A tryptophan on one helix of the target is the landmark of this site: broad, aromatic and greasy, with leucines close by on the same stretch of chain. The target is toxin FitB, the toxin half of a bacterial toxin–antitoxin pair. Nothing here has been tested at the bench: the structures and the outcomes alike are computed.

Target, toxin FitB: MKYLLDTCVISELISKQPNMKVVNFIDSLDQEDVYLSVITIGEIAKGIEKLPSSKRKRELENWLKENLLIDFEGNIIPLDTEILIRWGELSAKLEEIGISSLLWIL

Starting design, a 72-residue minibinder: DELVLLVLVRMALRSVLRKEAKRNGNSRFFAIVVLDDDGDVSVYVAVRNNNEEEEEEAAELAEEIVEVVRSQ

The predicted pose of the binder on its target:
Amino acid sequence: MKYLLDTCVISELISKQPNMKVVNFIDSLDQEDVYLSVITIGEIAKGIEKLPSSKRKRELENWLKENLLIDFEGNIIPLDTEILIRWGELSAKLEEIGISSLLWIL
Amino acid sequence: DELVLLVLVRMALRSVLRKEAKRNGNSRFFAIVVLDDDGDVSVYVAVRNNNEEEEEEAAELAEEIVEVVRSQ
């Protein structure tokens, strides 16, 4: 079993009062089976950068570098040209059948 | 190669669930894309407020996305 977490899952896990249904499910998984995409890393970095200067912002900056990236080392899925081509094809198909999407990588 | 499917489904889900969240009063959806040992892809969806109806609707959308990805 392999599990890819989206950005909102990560944001929930570090929130002040996380949804315990989400927390308990993730805690039940073997870490080696859990993945992130590089897109998720970029979105988290953007969310942290948008925070006003504060102790919390500095803590989250440190958490990203010293916890998240280290914990998921080897399990962060990169984007390459093949993925991006297939994403373009998928996006066009989704629009054709009425599942509209934003053709936006980030 | 199988990891590519995870990323493709995740990219599509984010786009679609963001639209669905806006339609439902800015509901916040969580998605976990699952690849089983047989190579089948599925999606676990939850909503921050634990609204079962919204979760079921989002799960149906996720299944449609998975079908499109598998047809690629």
């Amino acid at each position: 079993m392999k599990y890819l977490l989206d950005t909102c899952v990560i944001s929930e896990l570090i929130s002040k009062q996380p949804n315990m249904k989400v927390v308990n499910f993730i805690d039940s998984l073997d870490q080696e089976d859990v993945y992130l995409s590089v897109i998720t890393i970029g979105e988290i970095a953007k969310g942290i950068e948008k925070l006003p200067s504060s102790k919390r912002k500095r803590e989250l900056e440190n958490w990203l570098k010293e916890n998240l990236l280290i914990d998921f080392e080897g399990n962060i899925i990169p984007l390459d040209t093949e993925i991006l081509i297939r994403w373009g094809e998928l996006s066009a198909k989704l629009e054709e059948i009425g599942i509209s999407s934003l053709l936006w990588i980030l | 190669d199988e990891l590519v499917l995870l990323v493709l489904v995740r990219m599509a889900l984010r786009s679609v669930l963001r639209k669905e969240a806006k339609r439902n009063g800015n509901s916040r959806f969580f998605a976990i894309v699952v690849l089983d040992d047989d190579g089948d892809v599925s999606v676990y969806v939850a909503v921050r407020n634990n609204n079962e109806e919204e979760e079921e609707e989002a799960a149906e959308l996720a299944e449609e996305i998975v079908e499109v990805v598998r047809s690629q």

The landmark is Trp87 of the target. In the starting model, the binder's first helix runs past it, with Leu8 and Met11 against the ring and Arg10 and Arg14 near the target's Glu43. The binder's first strand pairs with the target strand around Lys2 and Leu4, and its second helix reaches the target's Leu90 and Leu94. The starting design is the first lead, and each design below is compared with the lead of its moment.

Would the design with lysine in place of Glu55 and asparagine in place of Gln72 bind the target weaker than the current lead, or stronger?

Prediction: weaker, most likely. Glu55, on the binder's second helix, forms a salt bridge with the target's Lys21; Lys55 makes no lasting contact, plausibly because two positive charges repel. At the chain's end, Gln72 only brushes Glu89, Leu90 and Lys93, while Asn72 gains a hydrogen bond to Lys93. That gain does not rescue the pair, though the two effects cannot be separated. The lead stays as it was.

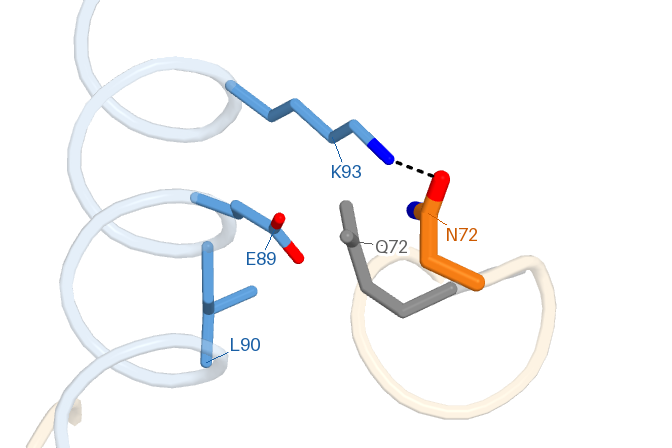
Asparagine in place of the binder's Gln72, near target residues Glu89, Leu90 and Lys93; the old side chain is gray, the new one orange and the target's residues blue. In every panel, a dashed line is a polar contact in that particular model; only those that persist from model to model count as bonds in the text.

What's the binding verdict on isoleucine in place of Leu3 with methionine in place of Asn50?

Prediction: unfavorable, with weaker binding. Leu3, early in the first helix, lies against the target's Lys2, Tyr35 and Ile77; Ile3 keeps the last two and loses Lys2. Asn50, in a loop, hydrogen-bonds to the target's Asn19, and Met50 loses that contact, probably because its side chain is apolar. Either change could carry the loss. The lead is unchanged.

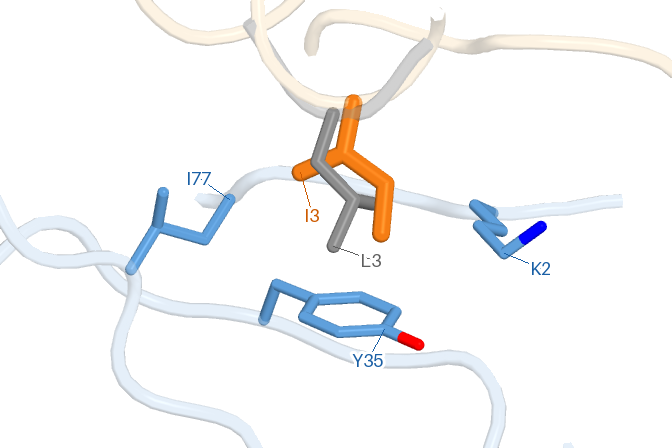
Isoleucine in place of the binder's Leu3, near target residues Lys2, Tyr35 and Ile77.

Choose one label for alanine in place of Leu35 with serine in place of Asn50: beneficial, detrimental, or neutral.

Prediction: detrimental. Leu35 sits on the first strand, where its backbone pairs with that of the target's Lys2 and its side chain covers the same residue. Ala35 keeps the pairing but loses the cover, presumably because it is too small. Ser50, though polar, does not hold on to Asn19. The blame is shared, and the lead stands.

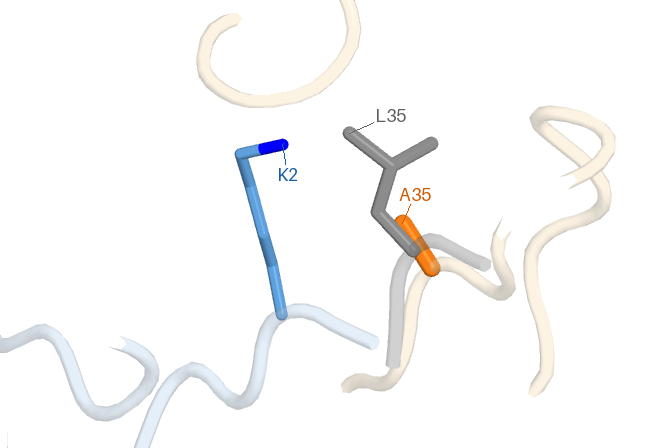
Alanine in place of the binder's Leu35, near the target's Lys2.

What does glutamine in place of Arg10 do to the strength of the complex?

Prediction: it strengthens it. On the first helix, Arg10 touches the target's Leu4 and Ile39, hydrogen-bonds to Thr7 and Thr40, and forms a salt bridge with Glu43. Gln10 gives up most of this; it touches Leu4 and Asp6 and hydrogen-bonds to Ser37 and to the backbone of Leu5. The contact list alone does not explain the gain. One possible reason is that a neutral side chain suits these polar partners without needing a charged one. This single substitution is kept, and the design becomes the current lead.

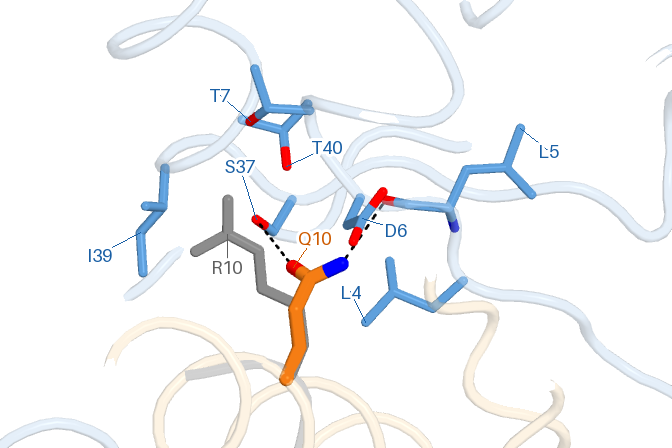
Glutamine in place of the binder's Arg10, near target residues Leu4, Leu5, Asp6, Thr7, Ser37, Ile39 and Thr40.

Would the design with leucine in place of Phe30, tyrosine in place of Val34, glutamate in place of Tyr44 and glycine in place of Asn50 bind weaker than the current lead, or stronger?

Prediction: weaker, most likely. Phe30, on the first strand, covers the target's Cys8, Val9, Glu12 and Val22; Leu30 reaches only the first two. Val34 touches Met1 and Tyr3, and Tyr34 keeps only Tyr3. On the second strand, Tyr44 rests against the target's Phe25, but Glu44 does not, perhaps because a charge gains little beside an aromatic ring. Gly50 loses the hydrogen bond to Asn19, and the neighboring Ala31 loses its backbone pairing with Asp6. No one substitution can be singled out. The lead stays.

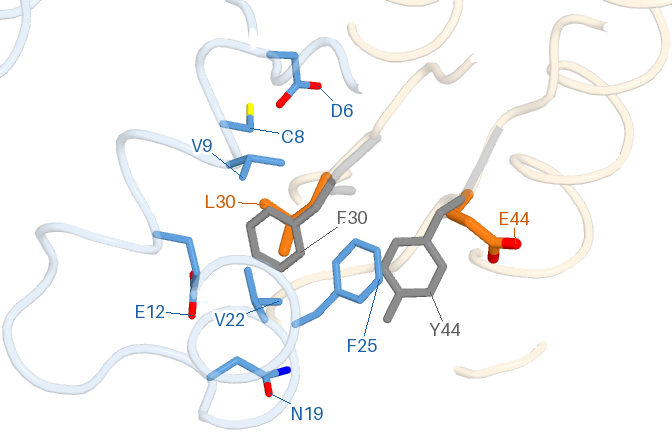
Leucine in place of the binder's Phe30 and glutamate in place of its Tyr44, near target residues Asp6, Cys8, Val9, Glu12, Asn19, Val22 and Phe25.

What's the binding verdict on glutamate in place of Arg28?

Prediction: indifferent, with no real change. Arg28, in the loop before the first strand, only grazes the target's Cys8 and Ser11, and Glu28 makes no lasting contact. Even a reversed charge seems to matter little where the side chain had so little to lose. The lead is kept without it.

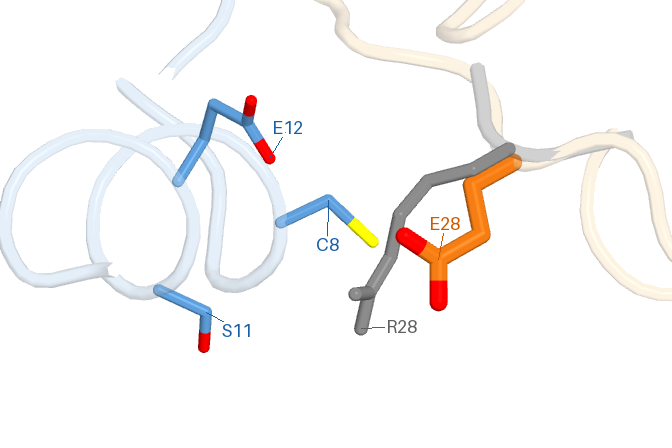
Glutamate in place of the binder's Arg28, near target residues Cys8, Ser11 and Glu12.

Choose one label for asparagine in place of Leu5: beneficial, detrimental, or neutral.

Prediction: neutral. Leu5, on the first helix, lightly touches the target's Arg86, whereas Asn5 hydrogen-bonds to it. Polar chemistry suits an arginine, but nearby Leu3 loses its contact with Tyr35, which may offset the gain. The substitution is not adopted.

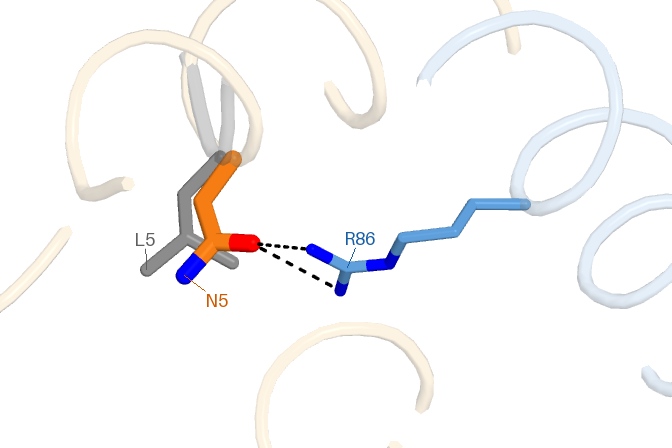
Asparagine in place of the binder's Leu5, near the target's Arg86.

What does the set of glutamate in place of Arg28, phenylalanine in place of Ile32, isoleucine in place of Val34 and phenylalanine in place of Leu35 do to the strength of the complex?

Prediction: it weakens it. Position 28 is an unlikely culprit, since the same substitution alone changes little. The other three lie on the first strand. Ile32 rests on the target's Tyr3, Leu5 and Phe25, and Phe32 has only glancing contacts with Leu4, Leu5 and Val9. Val34 covers Met1 and Tyr3, while Ile34 just grazes Lys2 and Tyr3. Phe35 loses the backbone pairing with Lys2. The larger side chains may not fit here, though their shares are unknown. The lead holds.

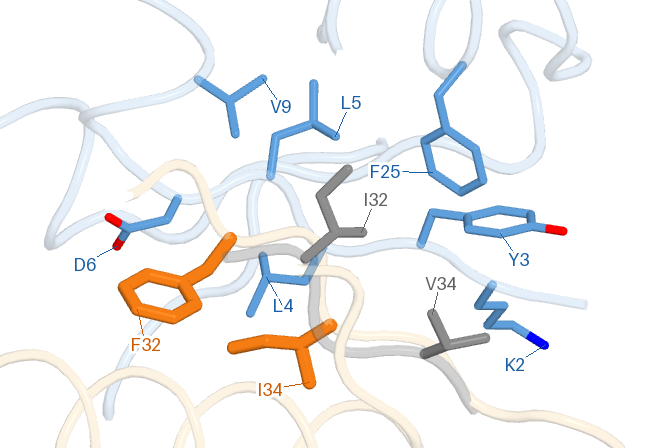
Phenylalanine in place of the binder's Ile32 and isoleucine in place of its Val34, near target residues Lys2, Tyr3, Leu4, Leu5, Asp6, Val9 and Phe25.

Would the design with lysine in place of Leu3, glutamate in place of Arg23, proline in place of Val47 and arginine in place of Glu64 bind weaker than the current lead, or stronger?

Prediction: weaker, most likely. Lys3 keeps Leu3's neighbors, Lys2, Tyr35 and Ile77, but now sets a positive charge beside the target's Lys2, a likely cost. Pro47, on the second strand, loses the hydrogen bond that Val47's backbone makes to Asn19. Glu23 gains a faint contact with the target's Lys50, and Arg64 touches Ile99 from the second helix. These additions do not make up the difference, and the lead remains.

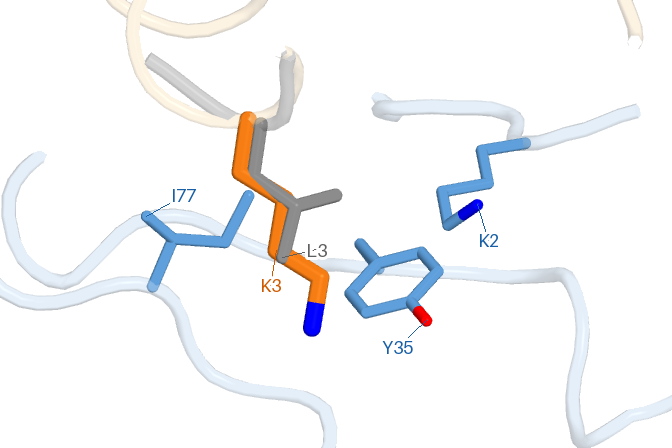
Lysine in place of the binder's Leu3, near target residues Lys2, Tyr35 and Ile77.

What's the binding verdict on valine in place of Leu35 with aspartate in place of Asn50?

Prediction: indifferent, with no real change. Val35 keeps both the backbone pairing with the target's Lys2 and the side-chain cover over it, probably because it is still bulky and apolar enough. Asp50 trades a hydrogen bond to Asn19 for a faint touch, a loss the design appears to tolerate. Neither substitution enters the lead.

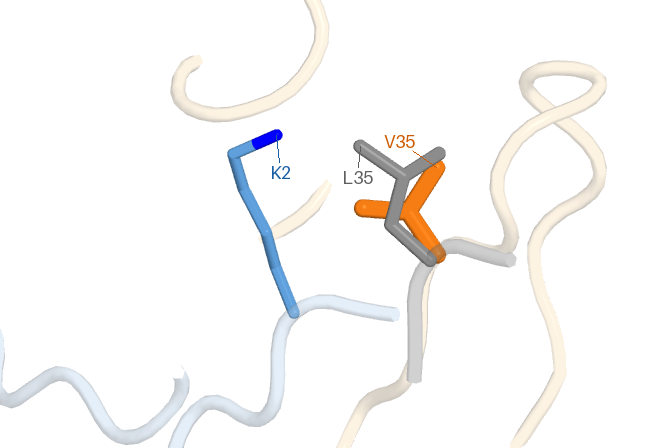
Valine in place of the binder's Leu35, near the target's Lys2.

Choose one label for glutamate in place of Gln10, glutamate in place of Arg14, lysine in place of Arg48 and aspartate in place of Glu55: beneficial, detrimental, or neutral.

Prediction: detrimental, and by a wide margin. Gln10's hydrogen bonds to Ser37 and the Leu5 backbone vanish, leaving Glu10 with Leu4 alone. Arg14 has a salt bridge with the target's Glu43; Glu14 instead sits near both Glu43 and Asp6, where like charges should repel. Lys48 keeps Arg48's salt bridge with Glu12 but not the backbone hydrogen bond to Asn19, and Asp55 loses Lys21. The shares cannot be divided. The lead is untouched.

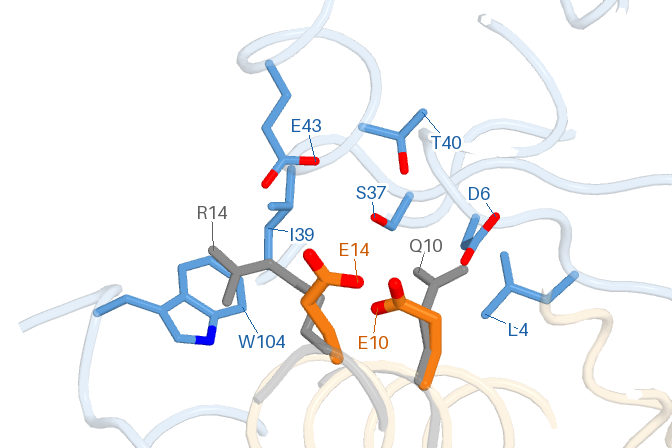
Glutamate in place of the binder's Gln10 and Arg14, near target residues Leu4, Asp6, Ser37, Ile39, Thr40, Glu43 and Trp104.

What does the set of methionine in place of Lys19, tyrosine in place of Glu55, leucine in place of Glu64 and asparagine in place of Gln72 do to the strength of the complex?

Prediction: it weakens it, despite new contacts. Met19 reaches the target's Ser100 and Leu102, and Leu64 reaches Ile97 and Ile99. Against that, Tyr55 loses the salt bridge with Lys21, having no charge to offer, and Asn72 only grazes Leu90, where Gln72 had a firmer hold. The contacts do not settle which loss matters most. The lead stays in place.

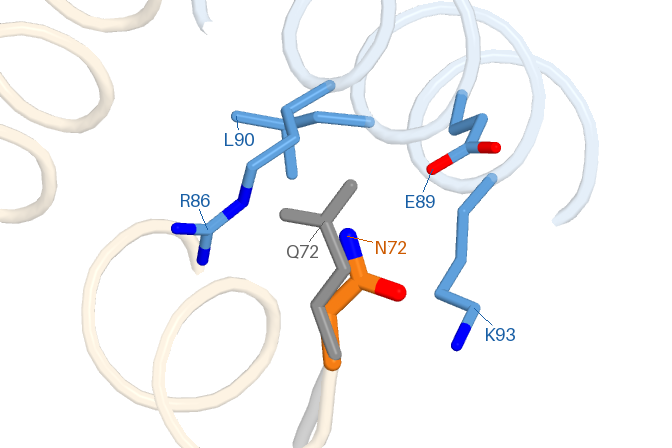
Asparagine in place of the binder's Gln72, near target residues Arg86, Glu89, Leu90 and Lys93.

Would the design with leucine in place of Ala31 bind weaker than the current lead, or stronger?

Prediction: probably neither; roughly equal. On the first strand, Ala31 pairs backbone to backbone with the target's Asp6, and its backbone makes a second hydrogen bond to the same residue. Leu31 keeps the pairing and loses the second bond. The side chain may matter little where the backbone does the work. Ala31 remains in the lead.

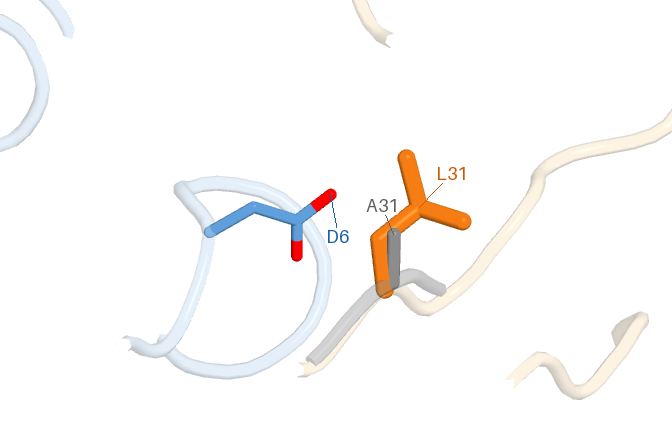
Leucine in place of the binder's Ala31, near the target's Asp6.

What's the binding verdict on valine in place of Ala31?

Prediction: indifferent, with no real change. Val31 keeps both backbone hydrogen bonds to Asp6 and adds side-chain contact with it. An apolar side chain probably gains little against a charged one. The lead again keeps Ala31.

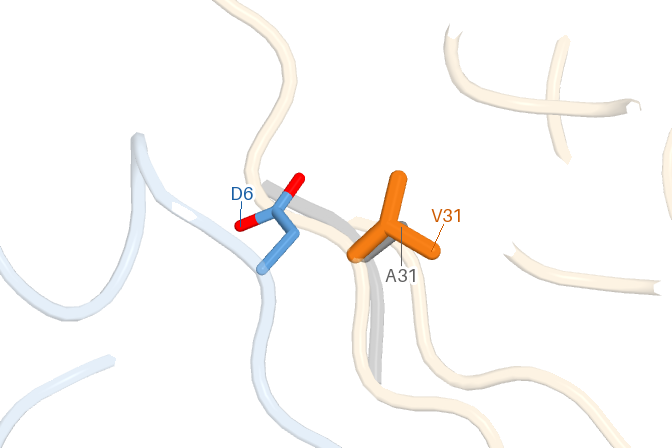
Valine in place of the binder's Ala31, near the target's Asp6.

Choose one label for methionine in place of Leu6 with leucine in place of Ala12: beneficial, detrimental, or neutral.

Prediction: beneficial. Both lie on the first helix. Leu6 touches only the target's Leu4, while Met6 also covers Lys2 and Tyr3. Ala12 merely grazes Trp87, Leu90 and Leu94; Leu12 sits firmly against all three and Ser91. Larger apolar side chains plausibly suit this greasy surface, though the credit belongs to the pair. Both are kept, joining Gln10 in the new lead.

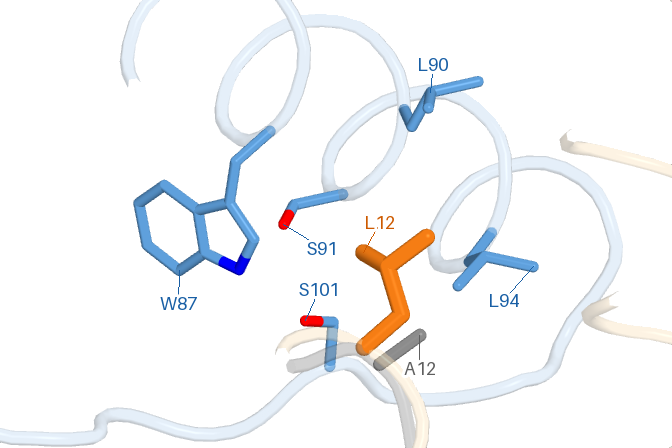
Leucine in place of the binder's Ala12, near target residues Trp87, Leu90, Ser91, Leu94 and Ser101.

What does the set of aspartate in place of Leu5, proline in place of Ser15, glutamate in place of Lys19 and leucine in place of Tyr44 do to the strength of the complex?

Prediction: it strengthens it. Asp5 forms a salt bridge with the target's Arg86, an attraction of opposite charges that may help. Leu44 keeps Tyr44's contact with Phe25. Pro15 gives up a faint touch on Ser101 and Leu102, and Glu19 gives up Ser100, so neither gains a contact to explain the result. The credit stays with the set. All four are adopted, and this design is now the current lead.

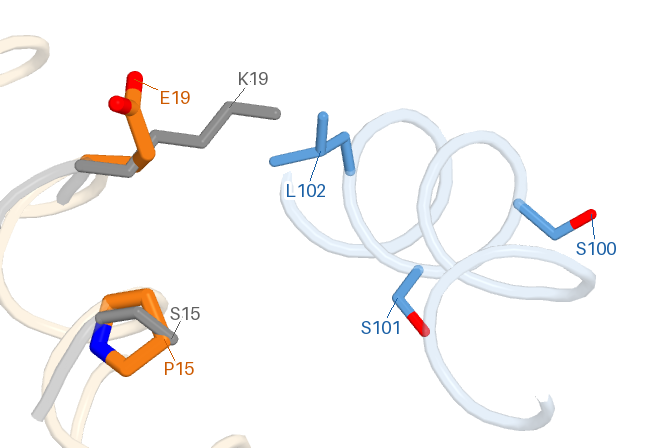
Proline in place of the binder's Ser15 and glutamate in place of its Lys19, near target residues Ser100, Ser101 and Leu102.

Would the design with arginine in place of Leu12, isoleucine in place of Phe30, asparagine in place of Asp37 and leucine in place of Glu55 bind weaker than the current lead, or stronger?

Prediction: weaker, most likely, and by a wide margin. Arg12 keeps Leu94 but loses Trp87, Leu90 and Ser91, perhaps because a charge is poorly suited to this greasy patch. Leu55 loses the salt bridge with Lys21. Ile30 still touches all four of Phe30's partners, and Asn37 keeps Asp37's hydrogen bond to the backbone of Met1, so the contacts show little harm at those two. Still, the four were changed together. The lead is retained.

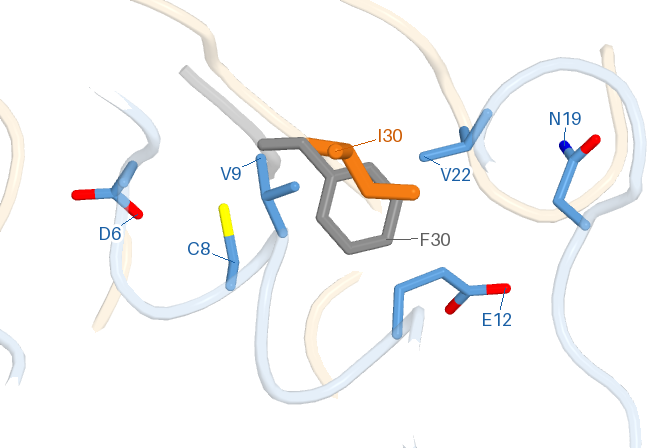
Isoleucine in place of the binder's Phe30, near target residues Asp6, Cys8, Val9, Glu12, Asn19 and Val22.

The best design overall is therefore the lead with Asp5, Met6, Gln10, Leu12, Pro15, Glu19 and Leu44, predicted to bind far more strongly than the starting design.

Final design: DELVDMVLVQMLLRPVLREEAKRNGNSRFFAIVVLDDDGDVSVLVAVRNNNEEEEEEAAELAEEIVEVVRSQ

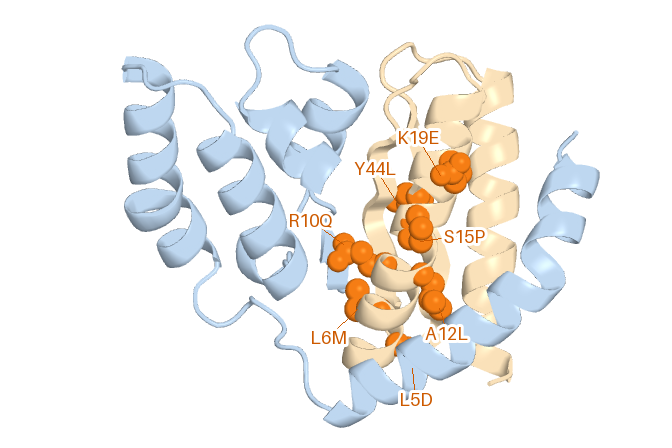
The whole final complex, with the target pale blue, the binder pale orange and the side chains that differ from the start shown as orange spheres.

What does this target want from a binder? Along the first helix, the predictions favor apolar side chains at positions 3, 6, 8, 11 and 12, set against Lys2, Tyr3, Leu4, Ile77 and above all Trp87 and its leucine neighbors. Among them sit a few polar posts: a neutral glutamine at 10, the best-supported choice because it was tested alone; a positive charge at 14 for Glu43; and probably a negative one at 5 for Arg86.

The first strand wants its backbone pairing with Lys2, Leu4 and Asp6 left intact, with medium-sized apolar side chains at 32, 34 and 35 and a phenylalanine at 30. Position 31 tolerates alanine, valine or leucine, and position 35 appears to accept valine as well as leucine. Position 44 wants an apolar or aromatic partner for Phe25.

At the edges, Glu55 pairs with Lys21 and Arg48 with Glu12. Every design that replaces Glu55 is predicted to be weaker, but always in company with other substitutions, so its own weight remains uncertain. Asn50 looks useful rather than essential.

The things to avoid are negative charge facing Glu43 and Asp6, positive charge beside Lys2 or Lys21, a charged side chain over the Trp87 patch, and oversized side chains on the strand. New contacts at the rim, around Ser100 or Ile99, are not expected to make up for losses at the center.